# Binding the surface of YdiZ

How can a small helical protein cover exposed hydrophobic side chains while also satisfying the charges and backbone groups beside them? That is the problem posed by this site on YdiZ, an uncharacterized protein from Escherichia coli O157:H7. Burying nonpolar surface is generally favourable, but polar groups that lose their water need new partners.

Target sequence: MASGDLVRYVITVMLHEDTLTEINELNNYLTRDGFLLTMTDDEGNIHELGTNTFGLISTQSEEEIRELVSGLTQSATGKDPEITITTWEEWNSNRK

Starting 81-residue minibinder: SRIMRAMRRLRRRLKEFLEEQEEITGFPLSDVIGNIPNMSARGLLNFADTFLEYYGGMDDEAQELAAKLKKAVRELREALQ

Co-folded model of the target and the binder:
């Protein structure tokens, strides 16, 4: 069981040639497991993360999150994704 | 149903627990709290376990809320068997 600090993660799921059905299924599977489509900054502003990009507030390691997202993506779409994980702080600082 | 009632209780207890922890620690949890209604039973159980473990060592009010949350977790697990 992971017991690290509580971290705000942003996860991007790269699938080749996504259909709308696959995008919707991915959204459904991940949100039901607690992943977020938006993140709120420290000023209270809500940010949409974008297509196939999700937030997660968790104590799990990046390796554990990668395994979880890969499994959910395979269940939702049947595809093996390439997964990028950053912190919210890094993602937000590089936004635009 | 027993499962749906247990899920409603768990959502309520998780929300109460996380609101208290946000107040005590200052860590922003509004995104998690706002997403509670969307979570499946699996999601609720995983998040409850995670936050119960992370927020060990608490004041008396937080300990009472944690006990209620632990009970709601047990009830949902039993209902799913």
């Amino acid at each position: 069981m992971a017991s690290g600090d509580l971290v705000r993660y942003v996860i991007t799921v790269m699938l080749h040639e996504d259909t709308l059905t696959e995008i919707n299924e991915l959204n459904n599977y991940l949100t039901r497991d607690g992943f977020l489509l938006t993140m709120t900054d420290d000023e209270g502003n809500i940010h949409e993360l974008g297509t196939n990009t999700f937030g997660l507030i968790s104590t799990q390691s990046e390796e554990e999150i990668r395994e979880l997202v890969s499994g959910l993506t395979q269940s939702a779409t049947g595809k093996d994704p390439e997964i990028t994980i950053t912190t919210w702080e890094e993602w937000n600082s590089n936004r635009k | 149903s027993r499962i749906m009632r247990a899920m409603r209780r768990l959502r309520r207890r998780l929300k109460e627990f996380l609101e208290e922890q946000e107040e005590i620690t200052g860590f922003p949890l509004s995104d998690v709290i706002g997403n509670i209604p969307n979570m499946s039973a699996r999601g609720l159980l995983n998040f409850a376990d995670t936050f119960l473990e992370y927020y060990g060592g608490m004041d008396d009010e937080a300990q009472e809320l944690a006990a209620k949350l632990k009970k709601a977790v047990r009830e949902l697990r039993e209902a799913l068997q």

All structures and all effects on binding described here are computed, not measured. Each variant is made from the current lead and compared with it. Residues of YdiZ are marked "target", and all others belong to the binder.

## Helix 2 and its flanking loops

Does D31M/V32F/S40D/R42K make this a better binder? No, it is predicted to be far worse. In the current lead, D31 hydrogen-bonds to target T40, V32 rests against target I57, S40 bonds to the backbone of target R32, and R42 forms a salt bridge with target D33. The variant cannot be placed reliably on the target, so no one substitution can be blamed.

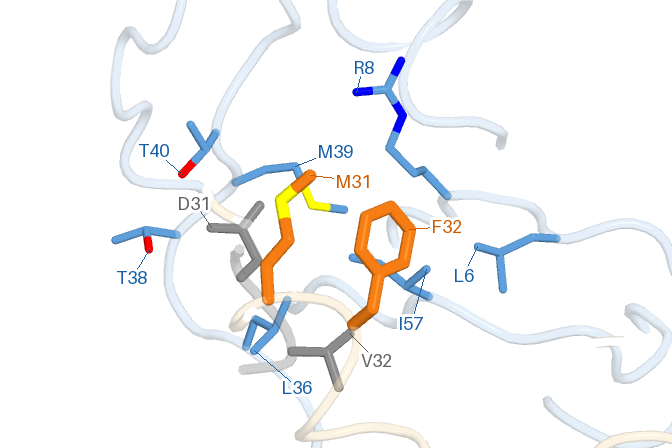
D31M and V32F near target L36, T40 and I57, with old side chains gray, new ones orange and target residues blue. Dashes in these pictures mark polar contacts in a single prediction; the text goes by what most predictions agree on, which may be fewer bonds.

Is F27I/V32I favourable or unfavourable for binding? Strongly unfavourable, by prediction. F27 spans target L6, R8 and I57, whereas I27 reaches only target L6. I32 keeps the contact with target I57, so the missing aromatic ring is the likelier cause, although N35 and S40 also lose hydrogen bonds to the target backbone.

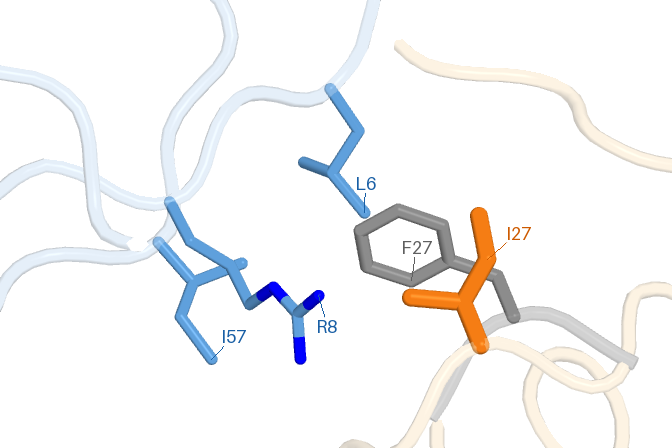
F27I beside target L6, R8 and I57.

## Helix 3 and the outer helices

Is the binder worse after E53D than the current lead? No, it is predicted to bind better, and E53D is carried forward. E53 touches target M1, while the shorter aspartate has no lasting partner. Elsewhere, D31 gains a hydrogen bond to target T38. The benefit may be indirect, since the contacts at position 53 do not explain it.

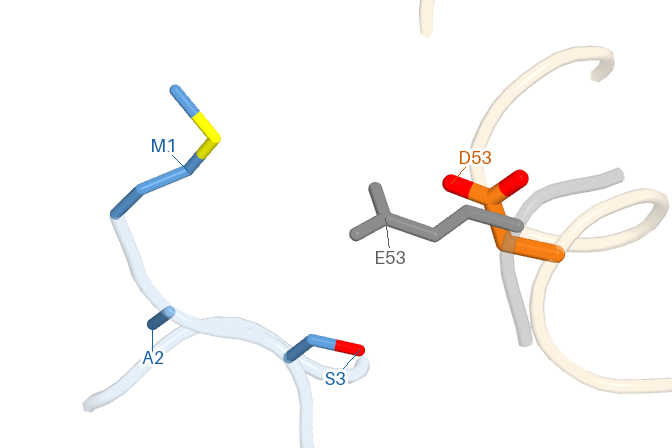
E53D near target M1, A2 and S3.

Is the K15R/N46R variant worth pursuing? Not for binding, which is predicted to stay about the same, so the current lead stands. Position 15 does not engage the target with either side chain. Unlike N46, R46 reaches target D33, making a salt bridge and a hydrogen bond to its backbone. D31 loses its bond to target T38, which may offset that gain.

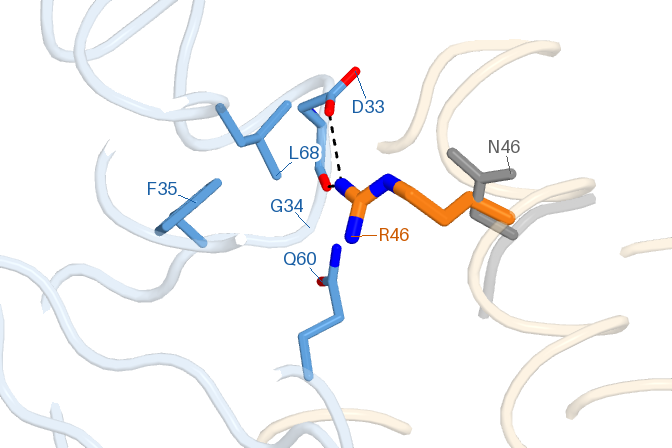
N46R near target D33, G34 and F35.

What is the expected affinity change for N46R/D60G? None to speak of, and neither substitution is kept. R46 again engages target D33 and adds a hydrogen bond to target Q60, while position 60 stays out of contact. However, D31 loses its bond to target T38, and N35 its bond to the backbone of target T31. One set of polar contacts seems to replace another.

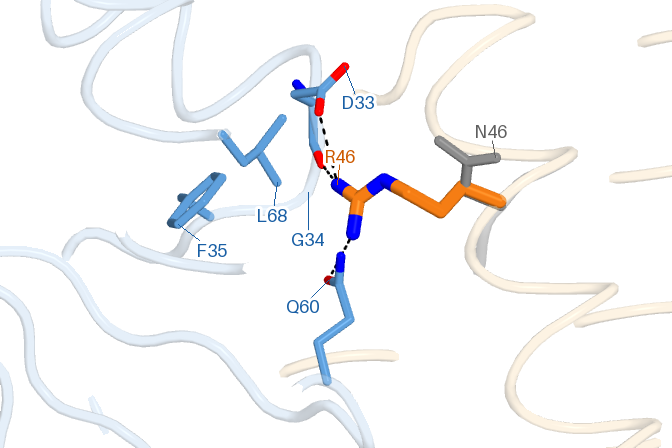
N46R with target D33, Q60 and L68.

Does N46R/D53E make this a better binder? No, predicted binding is much the same, so the current lead stays. R46 pairs with target D33 and leans on target L68, and neither acid at position 53 holds a contact. The same D31 and N35 bonds disappear, though N35 finds the backbone of target G34. The contacts leave unclear why reversing E53D costs nothing evident here.

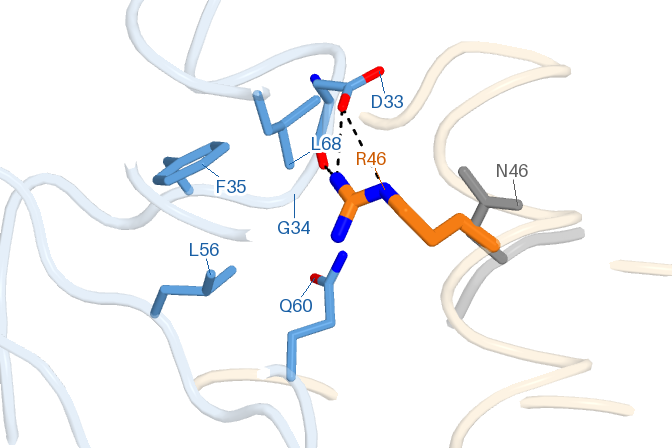
N46R among target D33, L56 and L68.

Is Q21I/A67R favourable or unfavourable for binding? Neither; it looks neutral in the prediction and is not kept. These positions, in helices 1 and 4, have no persistent target contact before or after. Elsewhere, N38 gains a hydrogen bond to target T31 as N35 loses one to the backbone of target F35.

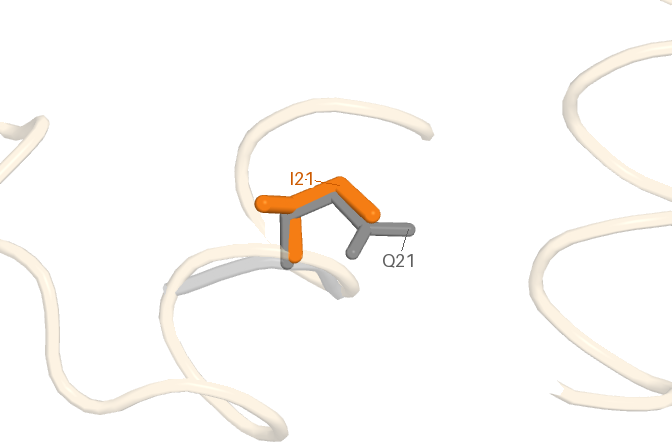
Q21I, with no target residue close enough to draw.

## The patch around target L6

Is the binder worse after F27I/D53A than the current lead? Yes, it is predicted to bind worse. The loop residue I27 only grazes target L6 and gives up target R8 and I57, while position 53 remains without a partner. Both variants containing F27I fare poorly, which suggests that a compact, branched side chain cannot cover this patch as a broad ring does.

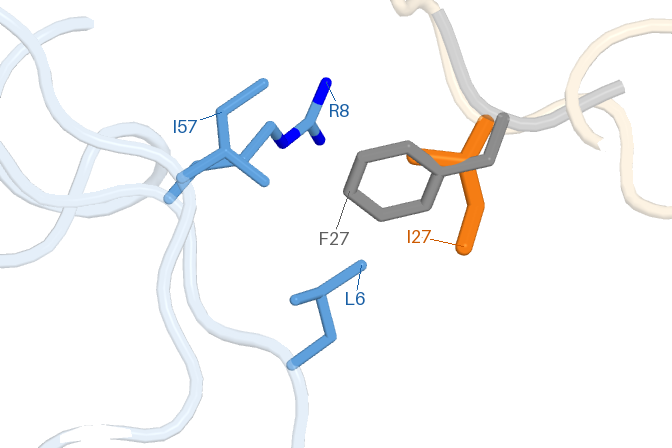
F27I with target L6, R8 and I57.

Is K15R/Q21I/D53E/Y55F worth pursuing for binding? Yes, it is predicted to bind better, and it becomes the current lead. Y55 in helix 3 only brushes target L6, but F55 settles against it, perhaps because a ring without a hydroxyl better suits leucine. The other three positions make no stable contact, though S30, V32 and N38 gain some. Y55F is a plausible cause, but no variant isolates it.

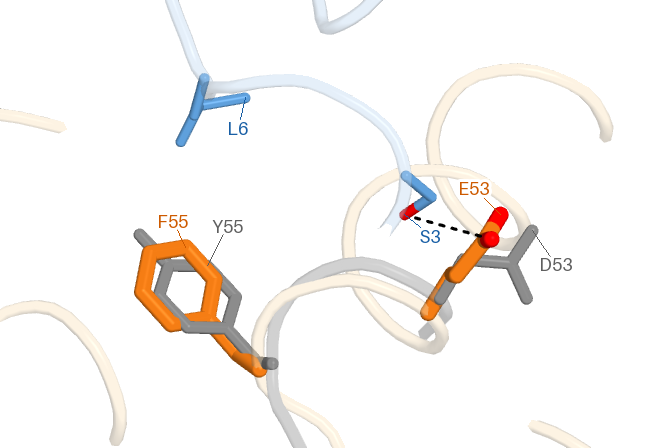
Y55F and D53E near target S3 and L6.

What is the expected affinity change for L29F/E53N/Y54R/F55I? A large decrease. F29 meets target I57 more fully, N53 touches target A2, and R54 turns a packing contact with target D5 into a salt bridge. Yet I55 loses target L6, and V32 loses target I57. The new contacts apparently fail to make up for the lost packing, though any of the substitutions could contribute.

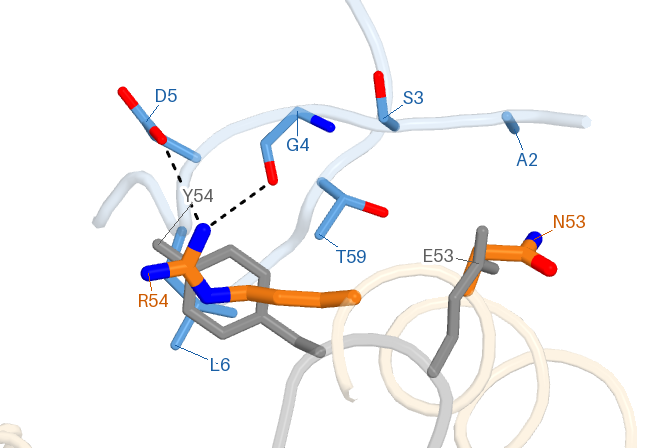
Y54R and E53N near target A2, G4, D5, L6 and T59.

Does E53H make this a better binder? No, a slightly worse one in the prediction. E53 has no regular partner in the current lead, and histidine merely skims target S3. The small cost may reflect the removed charge, or the loss of S30's bond to target T40 and V32's contact with target I57.

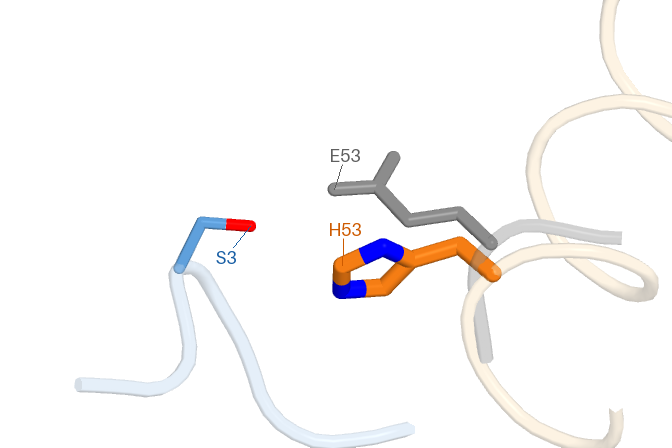
E53H beside target S3.

## Around target D33 and the target's N terminus

Is S40W/G43Y favourable or unfavourable for binding? Very unfavourable, as modelled. S40 makes a backbone-to-backbone hydrogen bond with target R32, and G43 in helix 3 lies just within reach of target R32 and D33. With two bulky rings here, no dependable bound structure emerges. They probably keep the backbones from approaching each other.

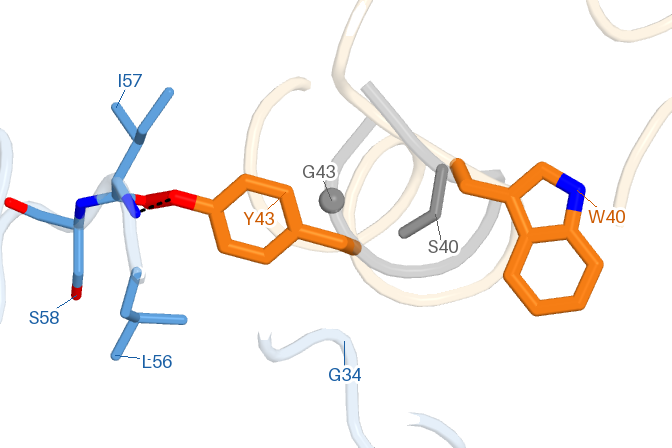
G43Y and S40W near target G34, L56, I57 and S58, with the old binder laid onto the new pose.

Is the binder worse after E53L than the current lead? Yes, predicted binding is slightly weaker. Leucine gains a contact with target M1, but binder M39 loses its contact with target G34. A hydrophobic contact at a chain end, which is often mobile, may be worth little.

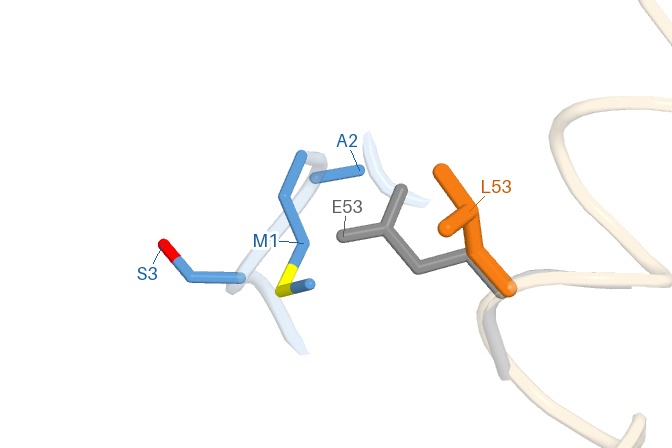
E53L near target M1, A2 and S3.

Is the R42F variant worth pursuing for binding? No, it is expected to bind worse. R42 in helix 3 forms a salt bridge with target D33, whereas the uncharged phenylalanine finds no lasting partner. Because this substitution comes alone, it is good evidence that the charge pair contributes.

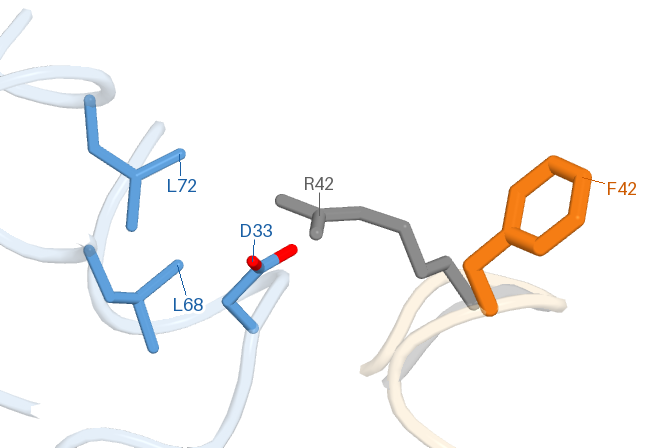
R42F near target D33, L68 and L72.

## Helices 2 and 3 beside the target's G34 loop

What is the expected affinity change for D31N/N35Q? A large decrease. D31 hydrogen-bonds to target T38 and to both the side chain and backbone of target T40; N31 bonds only to the backbone of target T38. Q35 rests on target L36 and lacks N35's bond to the backbone of target T31. Although both substitutions look conservative, this network seems sensitive to charge, reach or both.

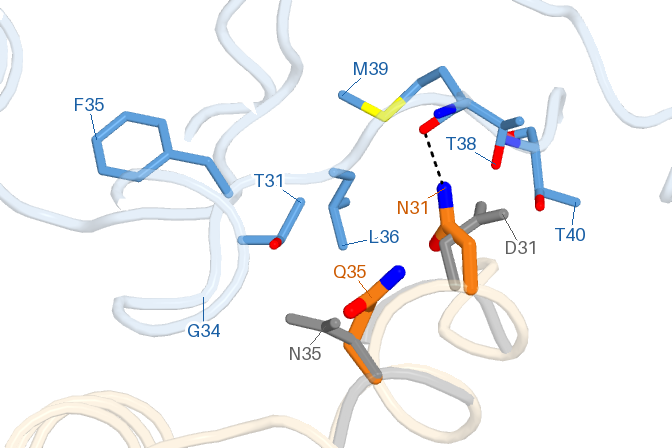
D31N and N35Q with target T31, L36, T38 and T40.

Does N46R/F47T make this a better binder? Yes, by prediction it does, and both substitutions join the current lead. R46 adds a salt bridge and backbone hydrogen bond with target D33 and lies against target L68. F47 contacts target G34 and L56, while T47 only grazes target G34. Earlier N46R variants are neutral, so the smaller neighbour may let arginine engage without costing D31 its bond to target T38. The background also differs, however, and F47T is not tested alone.

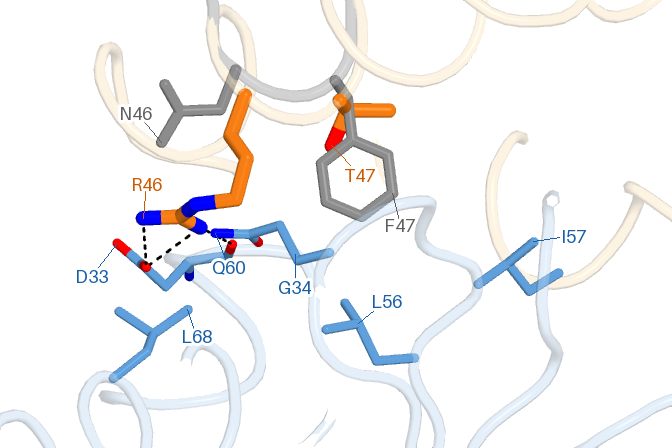
F47T and N46R near target D33, G34, L56 and L68.

Is S40E/G43K/E53I/F55A favourable or unfavourable for binding? Highly unfavourable in the prediction, with no trustworthy placement on the target. In the current lead, S40 bonds to the backbone of target R32, G43 sits close by, E53 now hydrogen-bonds to target T59, and F55 covers target L6. Crowding at positions 40 and 43 would fit the S40W/G43Y result, but cannot be separated from the other changes.

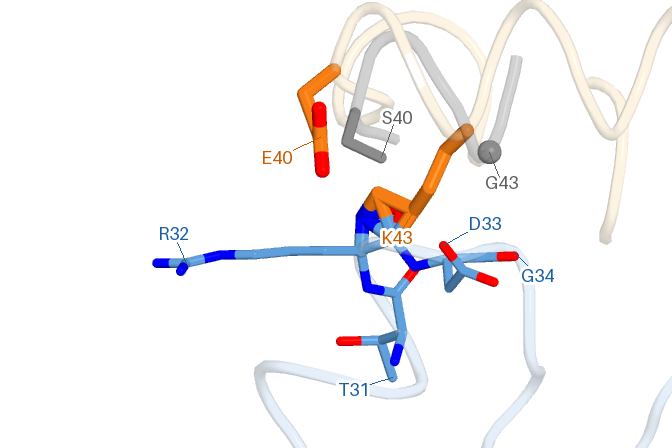
G43K and S40E near target T31, R32, D33 and G34.

Is the binder worse after R46N/T47Q/D59S/R74E than the current lead? No, it is predicted to bind about the same, and the current lead stays. N46 gives up the salt bridge and scarcely reaches target D33, while Q47 meets target G34 more fully than threonine does. Positions 59 and 74 remain off the interface. R46 therefore seems dispensable in this combination, hinting that replacing F47 matters to the earlier gain.

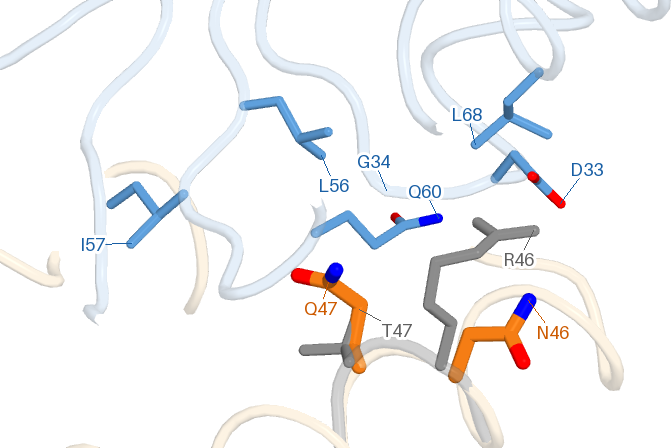
R46N and T47Q near target D33, G34 and L68.

## The whole interface

The best design carries K15R/Q21I/N46R/F47T/Y55F, with position 53 back at glutamate, and is predicted to bind far better than the start.

Its sequence: SRIMRAMRRLRRRLREFLEEIEEITGFPLSDVIGNIPNMSARGLLRTADTFLEYFGGMDDEAQELAAKLKKAVRELREALQ

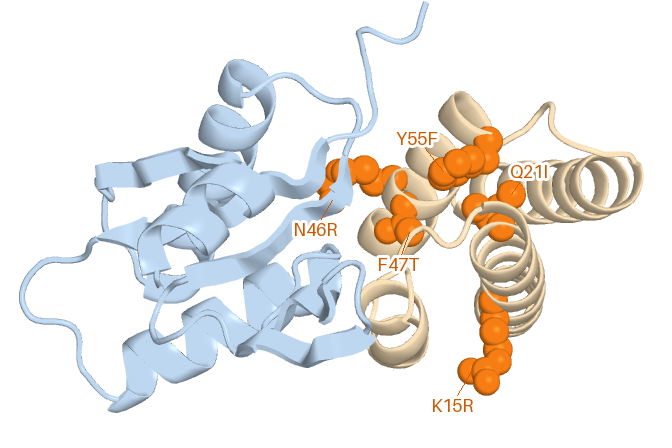
The final complex, with the target pale blue, the binder pale orange and side chains that differ from the start as orange spheres.

On the patch around target L6 and I57, the predictions favour aromatic coverage. F27 has the clearest support, with F51, Y54 and F55 also gathering around target L6. Variants with isoleucine at 27, or isoleucine or alanine at 55, all fare worse, though each includes other substitutions.

Across the polar part of the site, they favour short hydrogen-bonding residues: D31 for target T38 and T40, N35 for the backbone of target T31 and F35, and S40 for the backbone of target R32. Target D33 is well served by a positive charge from R42. R46 offers it a second partner, but accompanies a gain only when F47 gives way to a smaller, polar residue. Position 53 mildly prefers an acid to histidine or leucine.

The predictions argue against enlarging S40 and G43 together, altering the D31/N35 pair, removing the charge at 42, or giving up aromatic packing for extra contacts at the edge of the site.